# Side-chain replacements in a minibinder for a Gemmata lipocalin-like protein

The target is a lipocalin-like domain-containing protein from Gemmata, or possibly one domain of it: MRRTLGTGLVVALLVLATGCGKKADPPRSESLEGTWLLVQLEAGGAVQDKYVSAMPEGEKTIKITANQLTFPGGNKDAPLSYTLDSSKSPNEIDMNGTNPNGQSEKMYGVCKLEGDKLTICAAKSENPADRPKEFKTSATVQALLMVFEKK

The starting binder has 63 residues: DFLEEFRRNYEVESYELLAERGGVAIYVVRARRDGRRYRYLFIYQNDKALFTFLLGSRPDDDR

The binder's helix lies against a target loop bearing Pro100 and Asn101. Its four strands cover a mixed surface: the target's greasy Phe71, Met107 and Leu144, the stretch from Ala43 to Glu59, and a loop from Ser138 to Gln142. All structures and outcomes here come from computation, with no experiment behind them. Each candidate is compared with the parent sequence, the best design so far.

1. If the binder carried F42E/S57V, would its predicted binding get stronger? No, it would weaken sharply. Binder Phe42 packs against target Pro100, while glutamate finds no steady partner. Valine at 57 touches target Gly73 but cannot make serine's hydrogen bond to Asp77. Binder Phe2 also loses contacts, so the helix may be less well seated.

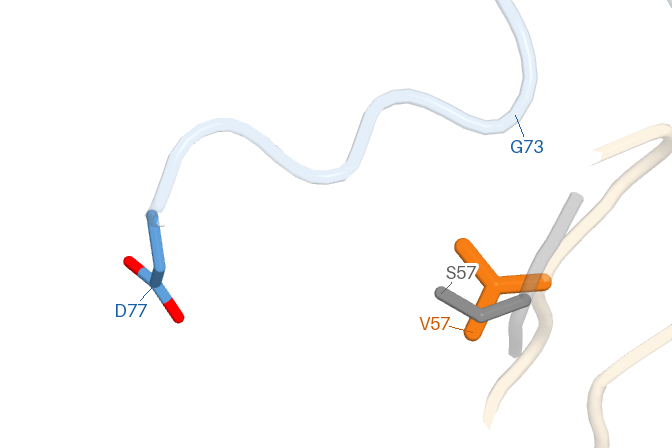
S57V near target Gly73 and Asp77, with the old side chain gray, the new one orange and target residues blue. Dashes in these pictures mark polar contacts in a single prediction; the discussion ignores those that don't recur across predictions.

2. True or false: Y10F/R21Y/V24Y would cost the binder some predicted binding. True, and a great deal. Phenylalanine at 10 still rests on target Pro100 but lacks the hydroxyl that bonds to its backbone. Both new tyrosines settle against target Gly44, giving up Ala46 and Ala43. Binder Glu5 and Asn9 lose hydrogen bonds too, and no single replacement can be blamed.

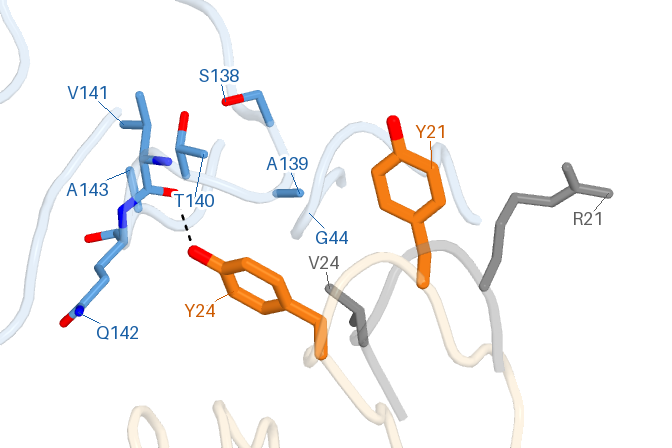
V24Y and R21Y near target Gly44 and the Ser138 to Ala143 stretch.

3. Where does F2Y/F51E/S57T belong: stronger binder, weaker binder or no change? Much weaker, by prediction, and the model cannot place the binder with confidence. In the parent sequence, Phe51 sits on target Met107 and Leu144. A charge on that greasy patch is a plausible culprit, though the other replacements may contribute.

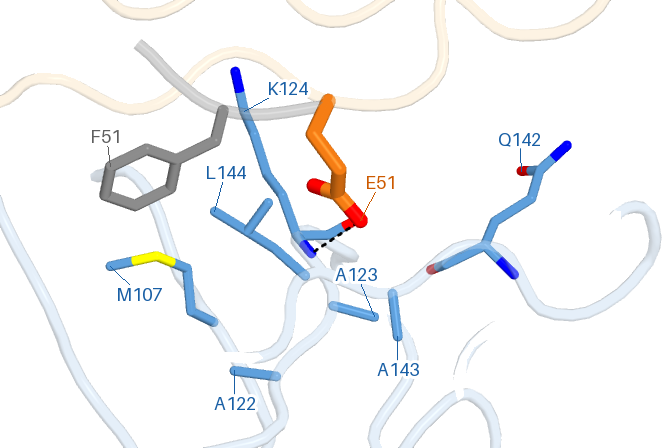
F51E with target Met107, Lys124 and Leu144.

4. Is N9P/L18N predicted to improve on the parent sequence? No, it is a big step backward. Proline at 9 gives up the hydrogen bond to target Asn101, and it often distorts helices, which could explain why binder Phe2 loses contacts as well. Asparagine at 18 still meets target Tyr51, but with a more polar surface than leucine.

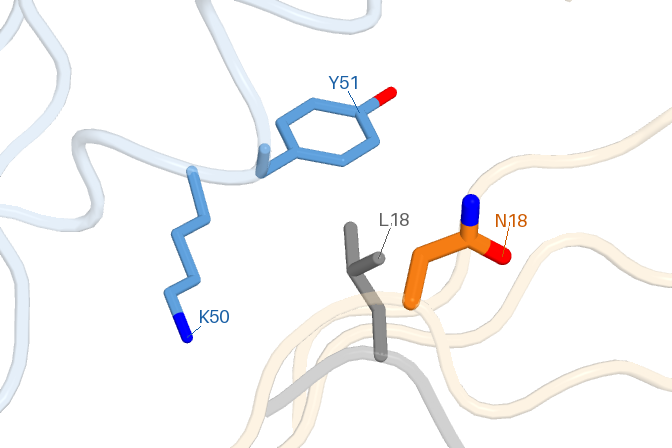
L18N beside target Lys50 and Tyr51.

5. Would E5K/F53L/L54Y strengthen the modelled binding? No, it would stay about the same. Lysine at 5 drops glutamate's hydrogen bond to target Gln103. Leucine at 53 keeps hydrophobic contact with target Phe71 and adds Pro72, while tyrosine at 54 hydrogen-bonds to target Asn75 and leans on Ala78. Gains and losses may cancel. The starting design remains the parent sequence.

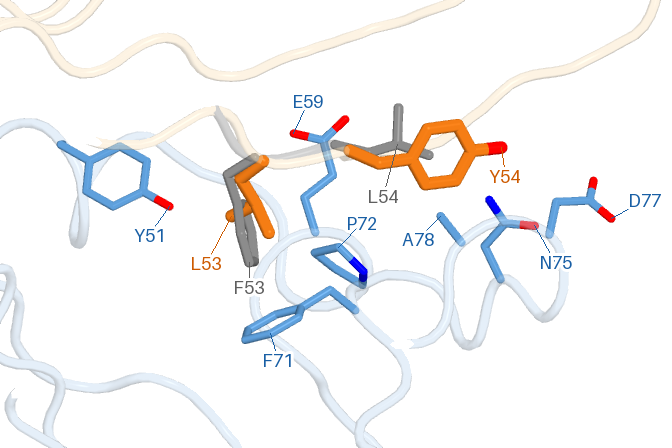
L54Y and F53L near target Phe71, Pro72, Asn75 and Ala78.

6. True or false: F2Y/Y10N/V24T would reduce predicted binding. True, heavily. Tyrosine at 2 keeps only target Asn101, losing Asn99 and Pro100. Asparagine at 10, apparently too short, has no lasting contact, and threonine at 24 shifts from target Ala43 to Gly44. Losing two rings' packing on Pro100 probably hurts.

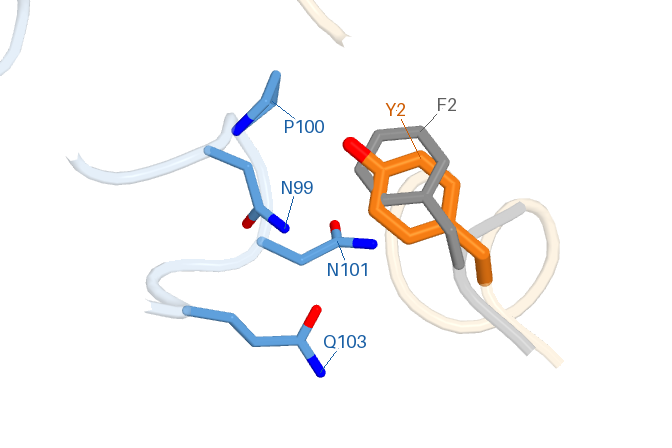
F2Y beside target Asn99, Pro100 and Asn101.

7. Is Y38H/L50R/F53Y a stronger binder, a weaker one or unchanged? The prediction is far weaker. Binder position 38 has little contact either way. Arginine at 50 trades packing on target Gln142 for a hydrogen bond, and tyrosine at 53 adds target Leu144 and Met146 to its Phe71 contact. Polar groups near this greasy surface may be costly, and binder Glu5 and Asn9 also lose hydrogen bonds.

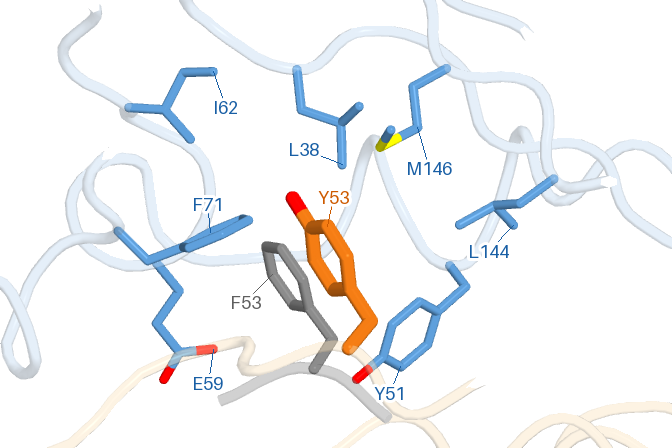
F53Y among target Phe71, Leu144 and Met146.

8. Does the model rate E5A/R21K/I26E above the parent sequence? No, far below. Alanine at 5 cannot hydrogen-bond to target Gln103, although lysine at 21 gains a bond to the target's Val47 backbone. Glutamate at 26 abandons isoleucine's packing on target Gln48 for Tyr51. That charge may disturb the sheet's fit, since binder Arg39 loses its salt bridge to target Glu59, and binder Ile43 leaves target Leu144.

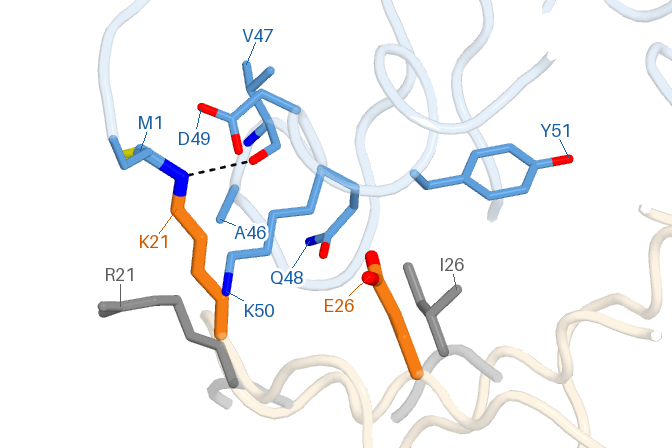
R21K and I26E along target Ala46 to Tyr51.

9. With L18K/L54I, would predicted binding get stronger? No, it would hold roughly steady. Lysine at 18 packs on target Tyr51 as leucine does, presumably through the hydrocarbon part of its side chain. Isoleucine at 54 picks up target Gly74, a small change where leucine only grazes Asp77.

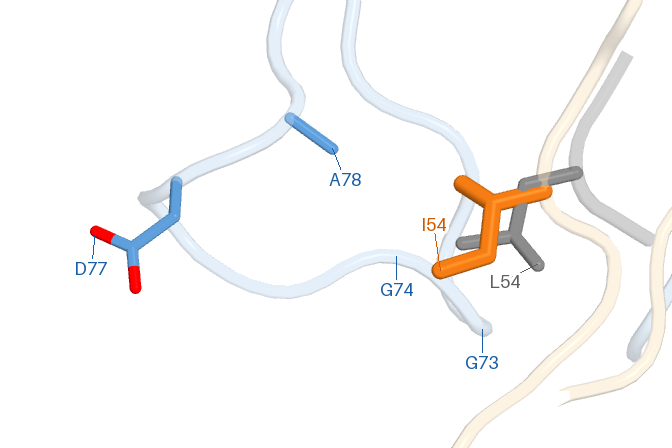
L54I near target Gly73, Gly74 and Asp77.

10. True or false: F2Y/Y10E would sacrifice some computed binding. True, and the loss is large. Tyrosine at 2 gains a hydrogen bond to target Asn99 but leaves Pro100. Glutamate at 10 hardly reaches that proline and cannot donate a hydrogen bond to its backbone. Aromatic rings pack well on proline, so losing both contacts is a likely cause.

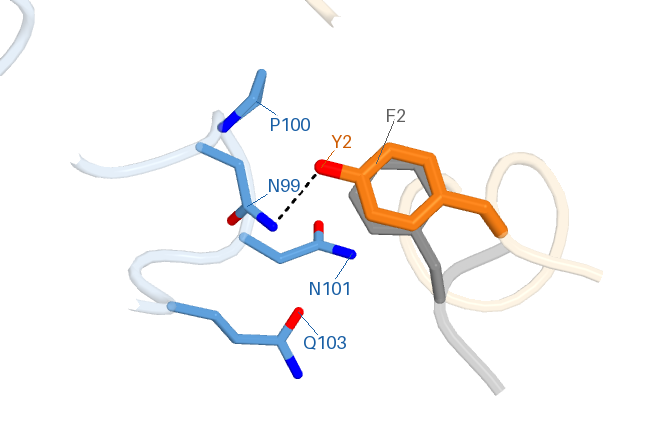
F2Y next to target Asn99, Pro100, Asn101 and Gln103.

11. Which bin fits N9R/Y10W/A19Q: stronger, weaker or no change? Stronger, by prediction. Arginine at 9 packs on target Asn101 and hydrogen-bonds to its backbone. Tryptophan at 10 offers both a ring and a donor, preserving tyrosine's two interactions with target Pro100. Where binder Ala19 only brushes target Gln48, glutamine packs on Gln48 and Lys50 and hydrogen-bonds to the Asp49 side chain and the backbones of Asp49 and Lys50. That network is a plausible source of the gain, though it is not tested alone. This candidate becomes the parent sequence.

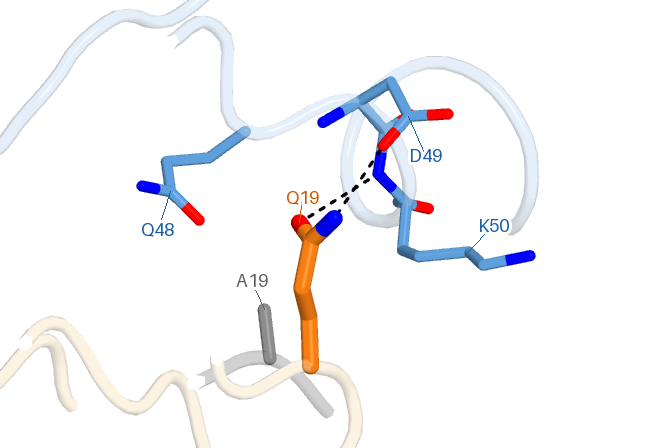
A19Q beside target Gln48, Asp49 and Lys50.

12. Is A49F/G56S predicted to beat the new parent sequence? Yes, it is an improvement. Binder position 49 keeps its backbone hydrogen bond to target Lys124 and adds one to Gln142, although these bonds do not explain what the ring itself contributes. Serine at 56 supplies a hydroxyl that glycine lacks, bonding to target Glu59. Binder Lys48 and Leu50 gain backbone bonds too, suggesting a better-seated fourth strand. Both replacements are carried forward.

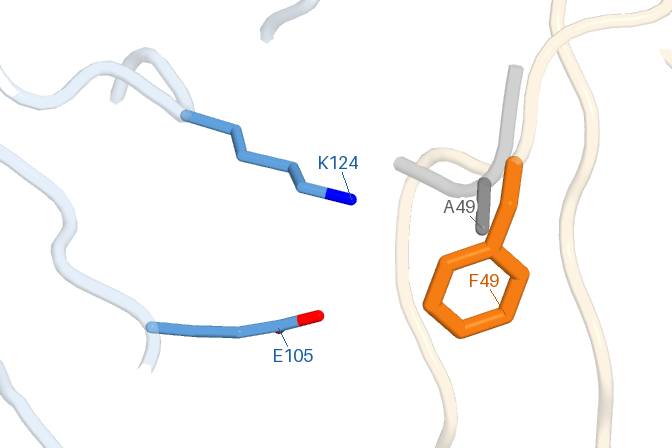
A49F near target Glu105 and Lys124.

13. If the binder carried F2I/R21E/G22P, would modelled binding rise? No, it would fall steeply. Isoleucine at 2 loses packing on target Asn101. In this parent sequence, Arg21 packs on target Ala46, hydrogen-bonds with Val47 and Gln48, and forms a salt bridge with Asp49. Glutamate loses all of these and may be repelled by Asp49. Proline at 22 makes no steady contact and could strain the binder's turn.

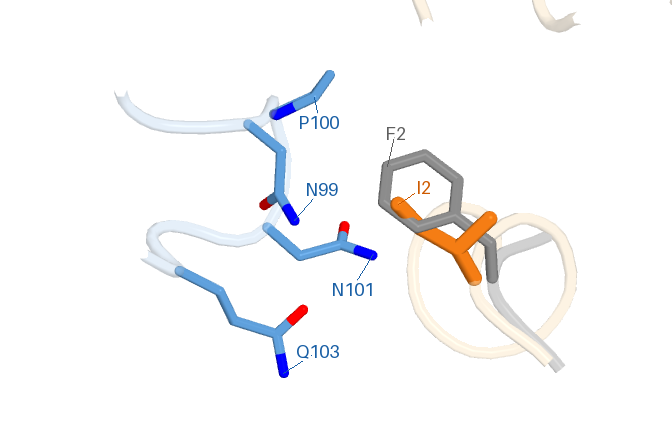
F2I beside target Asn99, Pro100 and Asn101.

14. True or false: R21K/D62E would cost predicted binding. False; it is largely retained. Lysine at 21 keeps the hydrogen bonds with target Val47 and Gln48, so the lost Asp49 salt bridge and Ala46 packing seem dispensable. Binder position 62 stays clear of the target with either acid. The parent sequence is unchanged.

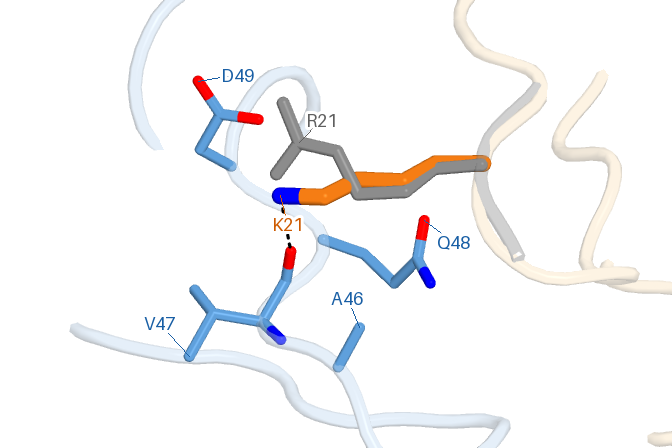
R21K alongside target Ala46, Val47, Gln48 and Asp49.

15. Does E5L/K48D/F49Y sort as stronger, weaker or unchanged? Much weaker in the model, with the binder in a different pose. Leucine at 5 scarcely meets target Asn101, where glutamate packs. Binder positions 48 and 49 both lose their backbone bonds to target Gln142, though 49 holds on to Lys124. With the whole binder shifted, these losses could be cause or consequence.

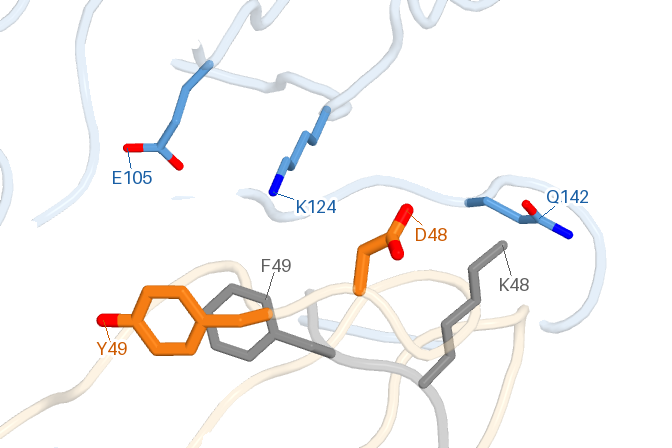
F49Y and K48D near target Glu105, Lys124 and Gln142.

16. Is Y15I/G22A expected to be an improvement? No, the two designs are roughly equal. Binder position 15 has no steady target contact with either side chain, and alanine at 22 only skims target Gly44 and Ala46. Both appear peripheral to the interface.

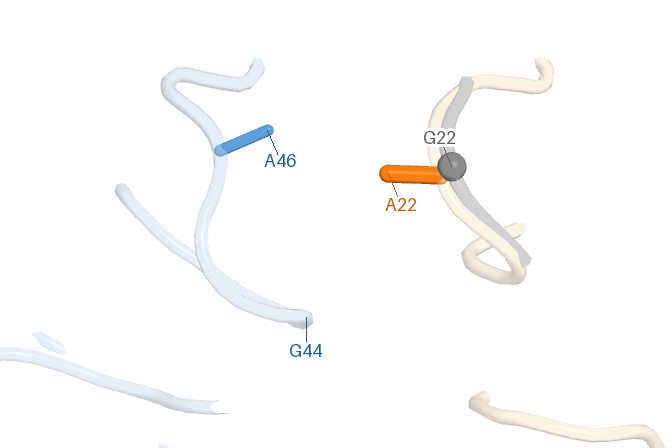
G22A near target Gly44 and Ala46.

17. Would F2E/N46M tighten predicted binding? No, it would weaken it greatly. Glutamate at 2 keeps the backbone bond to target Asn101 but loses the ring's packing on Asn99 and Asn101. Methionine at 46 cannot reproduce asparagine's hydrogen bond to the target's Ala139 backbone. Either loss could matter.

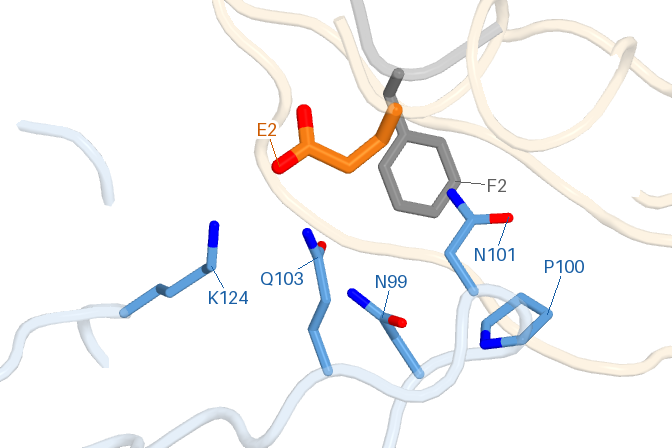
F2E with target Asn99, Pro100, Asn101 and Gln103.

18. True or false: R21K/G22A/K48D would lower computed binding. False; it stays about level. Lysine at 21 and alanine at 22 behave much as before. Aspartate at 48 keeps the bond to target Gln142, which comes from the binder's backbone and so can survive a charge reversal. K48D alone is therefore unlikely to explain candidate 15.

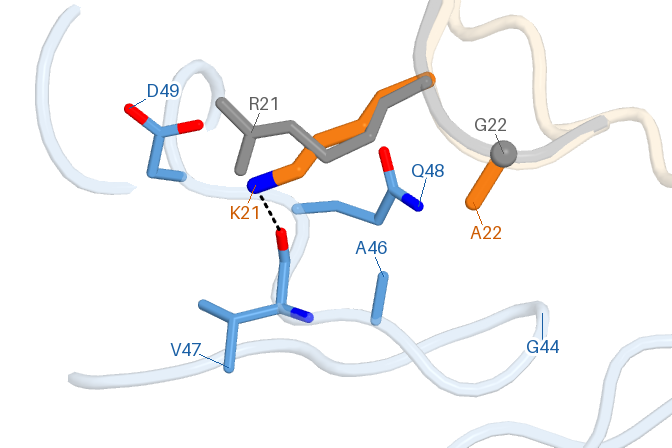
R21K and G22A along target Gly44 and Ala46 to Asp49.

19. How would you sort L18K/K48E: stronger, weaker or no change? Weaker, by prediction. Lysine at 18 meets target Tyr51 in place of leucine's partners, Lys50 and Met55, and neighboring binder Gln19 loses its hydrogen bonds to target Asp49 and Lys50. Glutamate at 48 loses the backbone bond to target Gln142. L18K is tolerated in candidate 9, before Gln19 arrives, so its effect may depend on that neighbor, or K48E may be responsible.

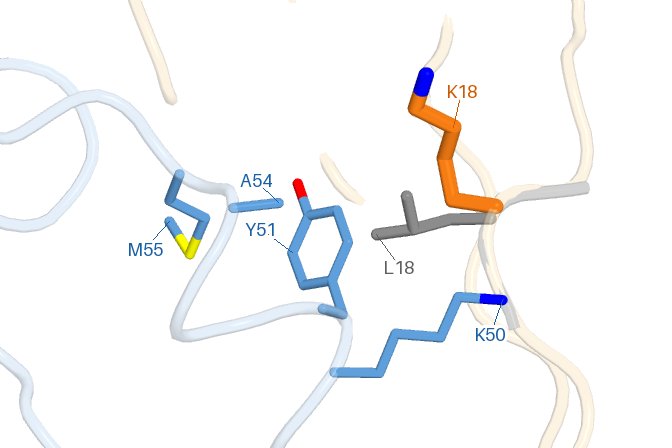
L18K near target Lys50, Tyr51, Ala54 and Met55.

The best design is candidate 12, which carries N9R/Y10W/A19Q/A49F/G56S and has a confidently modelled interface: DFLEEFRRRWEVESYELLQERGGVAIYVVRARRDGRRYRYLFIYQNDKFLFTFLLSSRPDDDR

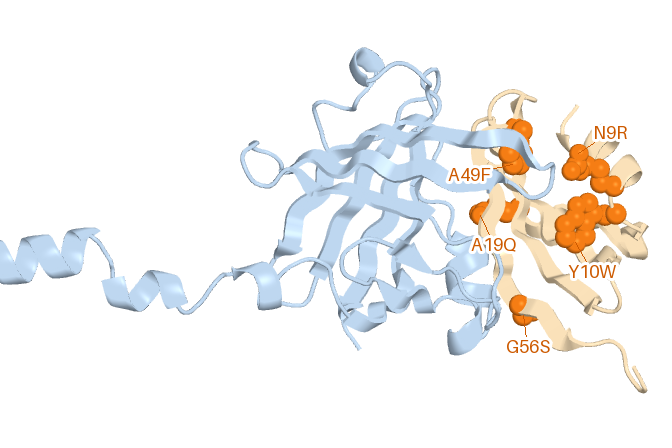
The final complex, with the target pale blue, the binder pale orange and side chains that differ from the start as orange spheres.

The predictions favor rings against the target's Asn99 to Asn101 loop: phenylalanine at binder position 2, and tryptophan or tyrosine at 10, where a hydrogen-bond donor also reaches the Pro100 backbone. They favor keeping Phe42 and nonpolar side chains at binder positions 50, 51 and 53, which together cover target Phe71, Met107 and Leu144.

Around that core, the favored design uses polar side chains with specific partners. Binder Gln19 and Arg21 (or lysine) engage target Val47 to Lys50, Arg9 meets target Asn101, Asn46 reaches target Ala139, and Ser56 pairs with target Glu59. Binder positions 48 to 50 supply backbone bonds to target Lys124 and Gln142, while 15 and 62 look tolerant.

The predictions argue against acids at binder positions 2, 10, 21, 26, 42 and 51, proline at 9 or 22, and tyrosine in place of Phe2. Because every candidate combines replacements, these remain inferences from groups of changes.